The target was Ribonuclease P protein component 1, from Archaea.

Target sequence: MITPYNILRHELIGLDVEIVEASNPSLVGVKGRVVDETRNTLIIEKSNGKEIVVPKDIAVFKFKLGDNKYVKVIGSLLIGRPEDRLKRKIKNIYPY

Starting antibody Fv, with each chain numbered sequentially: VH: QVQLQESGPGLVKPSETLSLTCTVSGFDIEENALHWVRQAPGKGLEWLGVIYPGDFTRYNTPFTSRLTISVDTSKNQFSLKLSSVTAADTAVYYCARLVGSALAHWGQGTLVTVSS VL: EIVLTQSPDFQSVTPKEKVTITCRASQSVSKHLHWYQQKPDQSPKLLIKHASTLVSGIPSRFSGSGSGTDFTLTINSLEAEDAATYYCQQSYDLPWTFGQGTKLEIK

Predicted starting complex, target first:
Amino acid sequence: MITPYNILRHELIGLDVEIVEASNPSLVGVKGRVVDETRNTLIIEKSNGKEIVVPKDIAVFKFKLGDNKYVKVIGSLLIGRPEDRLKRKIKNIYPY
Amino acid sequence: QVQLQESGPGLVKPSETLSLTCTVSGFDIEENALHWVRQAPGKGLEWLGVIYPGDFTRYNTPFTSRLTISVDTSKNQFSLKLSSVTAADTAVYYCARLVGSALAHWGQGTLVTVSS
Amino acid sequence: EIVLTQSPDFQSVTPKEKVTITCRASQSVSKHLHWYQQKPDQSPKLLIKHASTLVSGIPSRFSGSGSGTDFTLTINSLEAEDAATYYCQQSYDLPWTFGQGTKLEIK
Repeated sequence: MITPYNILRHELIGLDVEIVEASNPSLVGVKGRVVDETRNTLIIEKSNGKEIVVPKDIAVFKFKLGDNKYVKVIGSLLIGRPEDRLKRKIKNIYPY
Repeated sequence: QVQLQESGPGLVKPSETLSLTCTVSGFDIEENALHWVRQAPGKGLEWLGVIYPGDFTRYNTPFTSRLTISVDTSKNQFSLKLSSVTAADTAVYYCARLVGSALAHWGQGTLVTVSS
Repeated sequence: EIVLTQSPDFQSVTPKEKVTITCRASQSVSKHLHWYQQKPDQSPKLLIKHASTLVSGIPSRFSGSGSGTDFTLTINSLEAEDAATYYCQQSYDLPWTFGQGTKLEIK
């Protein structure tokens, strides 16, 4: 069960996601499902079937955890895979 | 149909700036990551850098002080500027479009020779 | 930086035979490993993406396998047109890197 307190330690593929803050405002509101991730990027499939590649560290992401349950994560905390992220202190994660 | 075409001067003098454009069609330049790759004559492929949607750039380490990648969405072009060139920068330069996590579409390449 | 080492550097092969090219990564790239073919005076052409997915339009004699650090490109019945240089490339971590290339020639 993914919670606001364990999301950094969880695989992100399959989660619904929205960009809620970005240094370039043209990305705010981009949403879809995480279909893949690299060390540095999320690959998001939008509702039109097109994929967009987004660097993790330039955005704040909102992930859907369940019905009406969301978490906001500063994207720099998502660098790497879950095993790499296990070593990070939990900051700037905002439960709904 | 997806197309990418590199253009620019084929000869550049040492210490000057190499400037190339990549004209694209068949996809939305704003929604795609675009890469530059080069190949010195008789050598392998070398990744130079990328521009992601939202104009975020990342450069290969040797080039961070000399390389600028940019996009002009109104002209369907993205560009490369490499400053302070030497003979070691002589290469065929390719632009390429990322699909998924692989470079699926490549331009024809353009040879740039750095010589006095 | 993730180093990709291909083997062999060069191979001369009889038509119709099976060819195997390997790529070893200095650290795990998961499945983010791709194979390209480059013929003389041409741009690279994507053959296999994500280790094992054949790109649409590429002949089925090409296949890929592997995950993590060890990857293989296979050509099951070599055709004369397959004479080219083959590169592996990882897209897991920046900077993106290519293998040094494997040149195939036809006997």

All structures and binding outcomes described here were predicted by computation, not measured.

The first mutant put threonine in place of heavy Ser101, in CDR-H3, and outperformed the starting design in silico. The serine had made no lasting contact with the target, whereas the threonine rested against target Thr38 and Ile43. Threonine keeps the hydroxyl and adds a methyl group, which probably helped by covering this small, partly nonpolar patch. This mutant became the template, the design on which further substitutions were made.

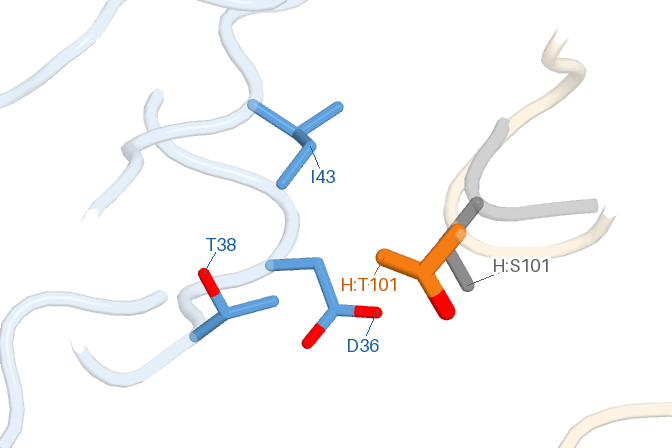
Threonine in place of heavy Ser101 near target Asp36, Thr38 and Ile43, with the old side chain gray, the new one orange and the target residues blue. Only one of the repeated predictions is pictured each time, with dashes for its possible hydrogen bonds; a bond that most other predictions lack is treated as absent in the text.

Tryptophan in place of heavy Phe56 (CDR-H2), together with threonine in place of light His32 (CDR-L1), was computed to be strongly unfavorable. In the template, the phenylalanine lay against target Asn24, Leu27 and Ile58, while the histidine touched target Thr38 and hydrogen-bonded to the backbone of target Glu37. The mutant could not be placed reliably on the target, so its contacts were unknown. The larger ring may have crowded its site, or the threonine may have been too short to reach the backbone, but this pair could not separate the two effects. Neither was kept.

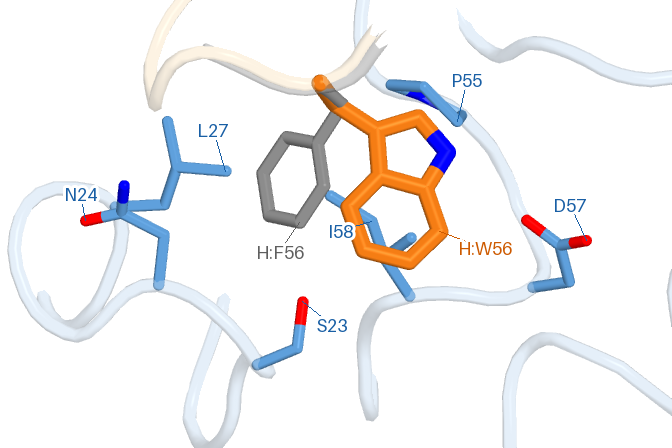
Tryptophan in place of heavy Phe56, with target Ser23, Asn24, Leu27, Pro55, Asp57 and Ile58.

With methionine in place of heavy Tyr52, in CDR-H2, computed binding went down sharply. The tyrosine had spanned target Thr41, Val53 and Pro55, and without it no dependable model of the complex emerged. A flexible chain was probably a poor replacement for the broad, rigid face of an aromatic ring. The template retained its tyrosine.

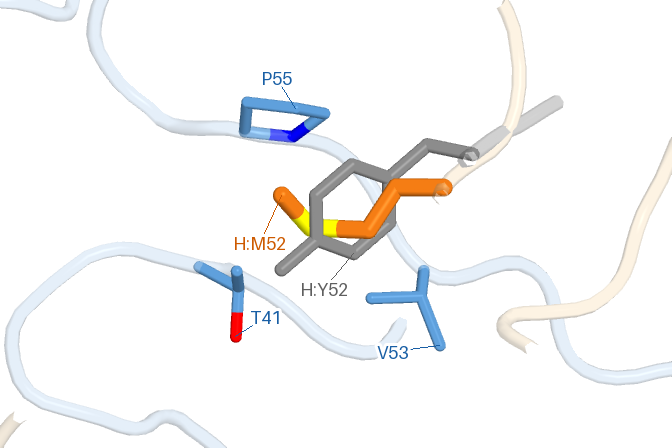
Methionine in place of heavy Tyr52, with target Thr41, Val53 and Pro55.

Lysine in place of light Ser30, in CDR-L1, left computed binding about level. Both side chains only grazed target Arg81, to which another positive charge offers little attraction. A hydrogen bond appeared elsewhere, between light His50 and target Asp36, without evident benefit, and the template stayed as it was.

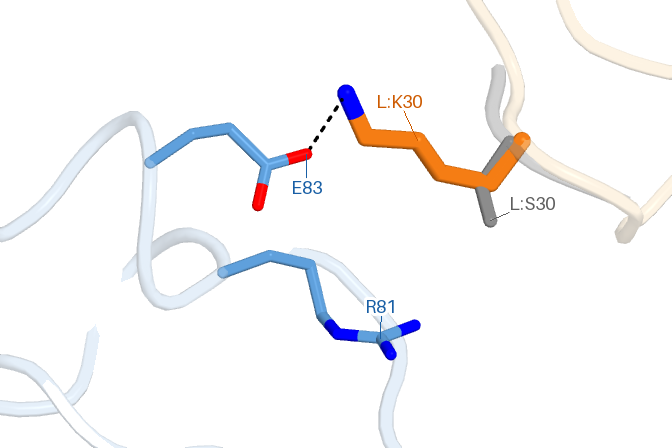
Lysine in place of light Ser30, near target Arg81 and Glu83.

The mutant with valine in place of heavy Phe56 performed much like the template in silico. Valine kept the contact with target Ile58, gave up target Asn24 and Leu27, and picked up target Pro55. An aromatic ring thus appeared dispensable here, perhaps because a small branched side chain found comparable nonpolar surface nearby. Valine was not carried forward.

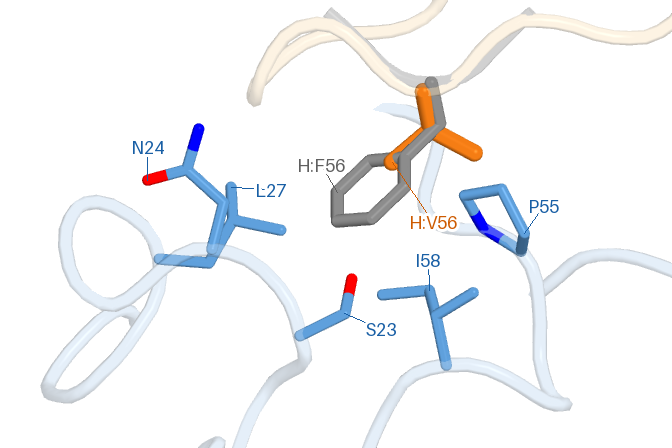
Valine in place of heavy Phe56, with target Ser23, Asn24, Leu27, Pro55 and Ile58.

Glutamine in place of light Tyr92, in CDR-L3, was computed to be roughly neutral. The tyrosine's packing against target Thr38 and Arg39 disappeared, but contact with target Arg81 remained. So did the hydrogen bond to target Arg39, which joined backbone to backbone and needed no particular side chain. Meanwhile, light His32 moved its hydrogen bond from the backbone of target Glu37 to target Asp36. The ring seemed to add little overall, although it stayed in the template.

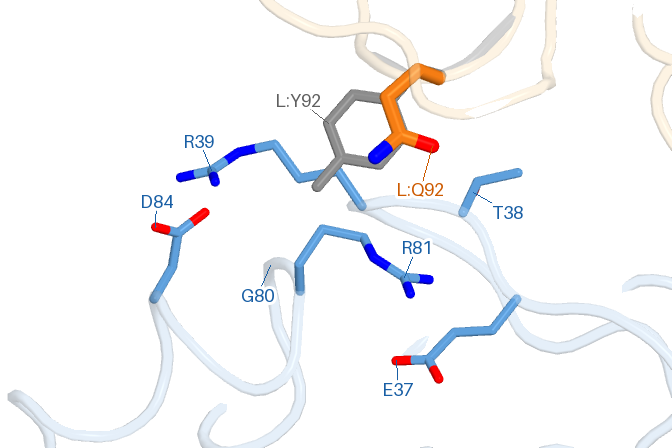
Glutamine in place of light Tyr92, with target Glu37, Thr38, Arg39, Gly80, Arg81 and Asp84.

The next mutant combined isoleucine in place of heavy Phe56 with methionine in place of light Ser30, and computed binding went up. Like valine, isoleucine sat against target Pro55 and Ile58, but it brought an extra carbon to that nonpolar surface. Methionine lay against target Arg81, which the serine had hardly reached; despite its charge, arginine has a hydrocarbon stem that can support such packing. Either substitution could have produced the gain, and both entered the template.

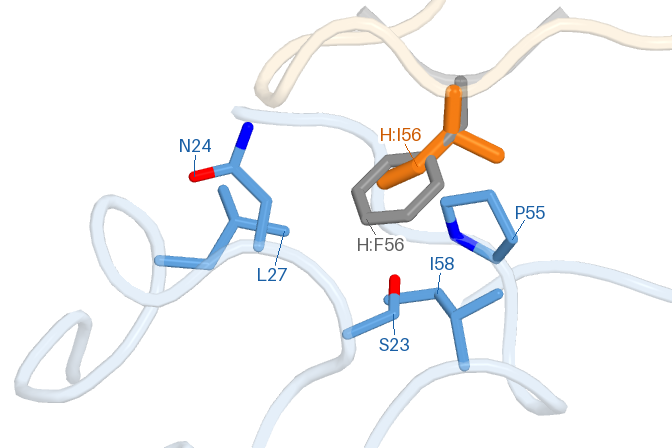
Isoleucine in place of heavy Phe56, with target Ser23, Asn24, Leu27, Pro55 and Ile58.

Glycine in place of light Met30 made little difference in silico. Removing the side chain ended the packing against target Arg81, so that contact was apparently worth little. This pointed indirectly to heavy Ile56 as the likelier source of the preceding gain. The template kept methionine.

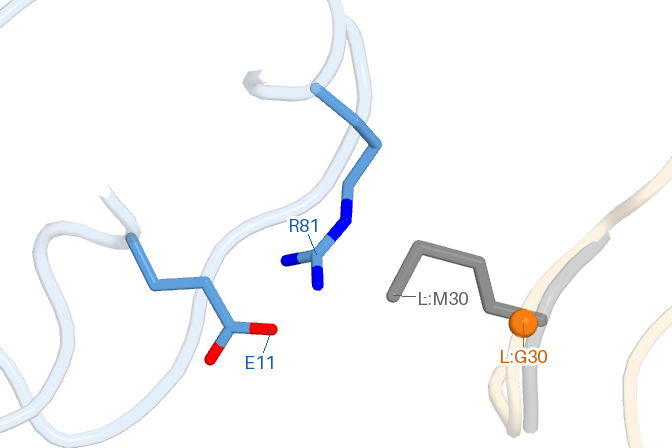
Glycine in place of light Met30, near target Glu11 and Arg81.

A mutant carrying isoleucine in place of heavy Pro53, in CDR-H2, underperformed the template in silico. Isoleucine preserved the proline's contact with target Ile52 and also reached target Leu27. Elsewhere, light Lys31 gained a salt bridge to target Asp36, while heavy Leu98 came away from target Val53. These contacts did not clearly explain the decline. Proline restricts the backbone and may have held the loop in a shape that suited its neighbors. It remained in the template.

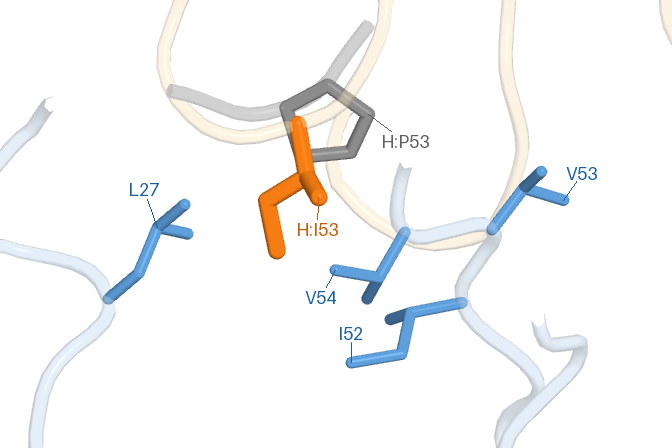
Isoleucine in place of heavy Pro53, with target Leu27, Ile52, Val53 and Val54.

With glutamine in place of light Leu94, in CDR-L3, computed binding hardly moved. Both residues hydrogen-bonded to target Asn40 through their own backbone, which plausibly explained why a polar side chain served as well as a nonpolar one. The substitution was not retained.

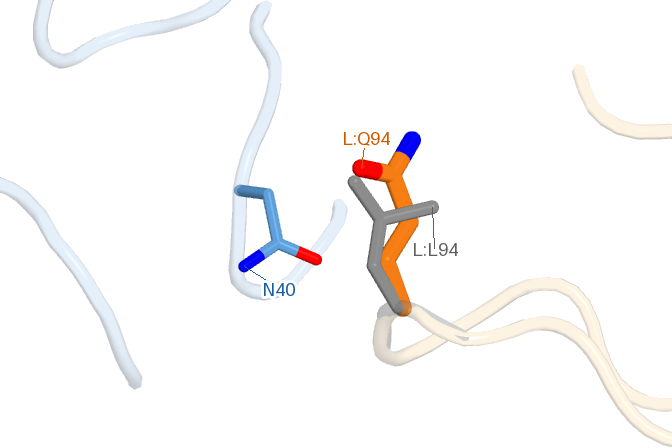
Glutamine in place of light Leu94, beside target Asn40.

Tryptophan in place of heavy Ile56 sent computed binding steeply down. The new ring still touched target Ile58, but it left target Pro55 and lay against the polar target residues Ser23 and Asn24. Because valine, isoleucine and phenylalanine had all been tolerated, tryptophan was probably too bulky to fit well. It might therefore have been enough to account for the earlier loss alongside light Thr32, though that threonine was never tested alone. Isoleucine stayed.

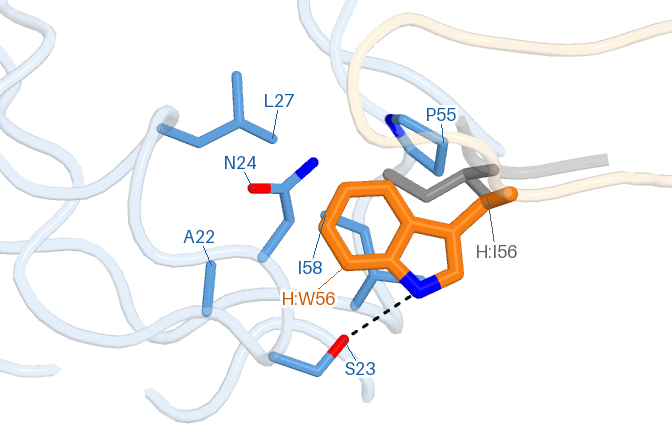
Tryptophan in place of heavy Ile56, with target Ala22, Ser23, Asn24, Leu27, Pro55 and Ile58.

Glutamine in place of heavy Leu98, in CDR-H3, was computed to be favorable. Leucine had packed against target Val53, which glutamine only brushed, and heavy Ala33 in CDR-H1 now met that valine instead. Removing the branched leucine may have let the neighboring loop settle closer to the target, although the contacts alone did not establish the cause. This mutant became the template.

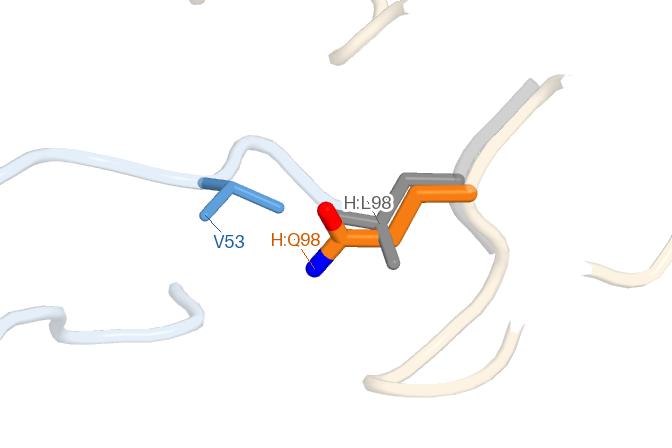
Glutamine in place of heavy Leu98, beside target Val53.

Phenylalanine in place of heavy Tyr52, paired with asparagine in place of light Lys31 in CDR-L1, roughly matched the template in silico. Phenylalanine covered target Thr41, Val53 and Pro55 just as tyrosine had, and neither residue at light position 31 engaged the target consistently. Set beside the methionine result at heavy position 52, this suggested that the ring mattered much more than its hydroxyl. Neither substitution was adopted.

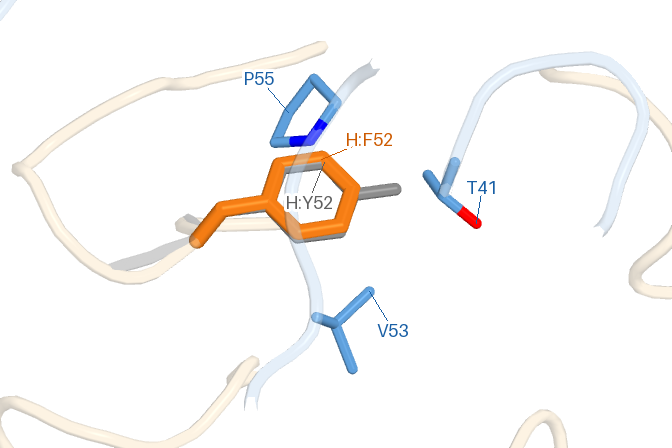
Phenylalanine in place of heavy Tyr52, with target Thr41, Val53 and Pro55.

Glutamine in place of light Leu94 was tried again, now on the template containing heavy Gln98, and was computed to be about neutral. The backbone hydrogen bond to target Asn40 persisted, and this time the glutamine also packed against that residue, while light Met30 lost its contact with target Arg81. These shifts were either minor or offset each other. Leucine was kept.

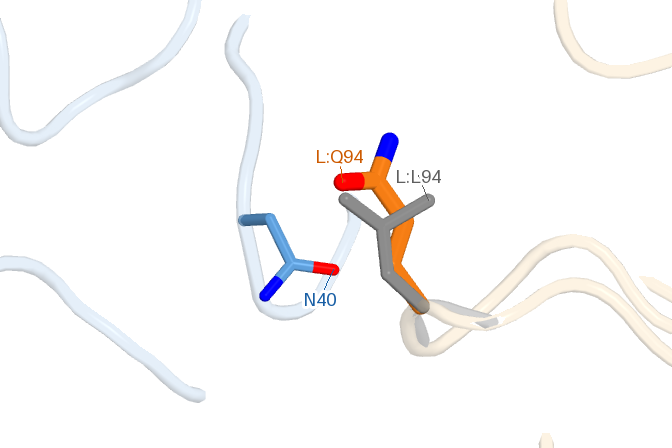
Glutamine in place of light Leu94, shown with target Asn40.

Leucine in place of light Met30 left computed binding essentially unchanged. It rested on target Arg81 as methionine had, consistent with a position that had shown little preference among side chains. The template was not altered.

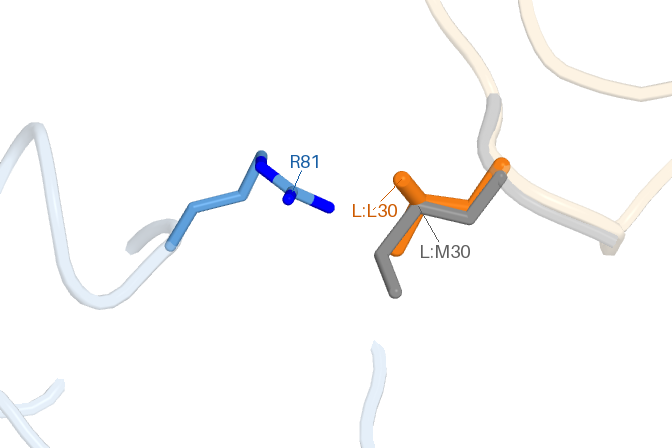
Leucine in place of light Met30, beside target Arg81.

The best design overall carried threonine in place of heavy Ser101, isoleucine in place of heavy Phe56, glutamine in place of heavy Leu98 and methionine in place of light Ser30. It far outperformed the starting design in silico, and its interface was predicted with confidence.

Final sequence: VH: QVQLQESGPGLVKPSETLSLTCTVSGFDIEENALHWVRQAPGKGLEWLGVIYPGDITRYNTPFTSRLTISVDTSKNQFSLKLSSVTAADTAVYYCARQVGTALAHWGQGTLVTVSS VL: EIVLTQSPDFQSVTPKEKVTITCRASQSVMKHLHWYQQKPDQSPKLLIKHASTLVSGIPSRFSGSGSGTDFTLTINSLEAEDAATYYCQQSYDLPWTFGQGTKLEIK

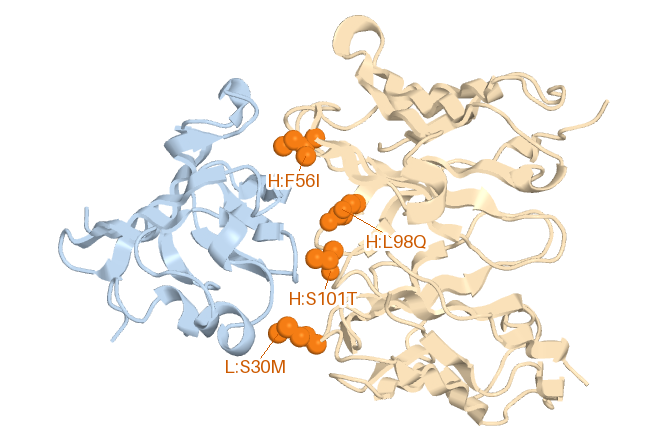
The whole final complex, with the target pale blue, the binder pale orange and the side chains that differ from the start as orange spheres.

Against this target, the predictions favored closely fitted nonpolar packing by the heavy chain. That meant an aromatic ring at heavy position 52 over target Thr41, Val53 and Pro55, a proline at heavy position 53 beside target Ile52, and a threonine at heavy position 101 against target Thr38 and Ile43. Heavy position 56 suited a medium-sized hydrophobic residue, probably isoleucine best, on target Pro55 and Ile58. At heavy position 98, glutamine was preferred to leucine, with heavy Ala33 covering target Val53. Salt bridges from heavy Glu31 to target Lys46 and from heavy Arg58 to target Asp57 appeared in both the starting and final models, but their importance was not tested.

The light chain met the target from Glu37 to Asn40, through its His32, Tyr92, Asp93 and Leu94. Much of the hydrogen bonding there involved backbone atoms, and light positions 92 and 94, like light position 30, accepted other side chains with little predicted effect. What the predictions argued against was exchanging the ring at heavy position 52 for a flexible chain, replacing heavy Pro53 with isoleucine, and enlarging heavy position 56 to tryptophan.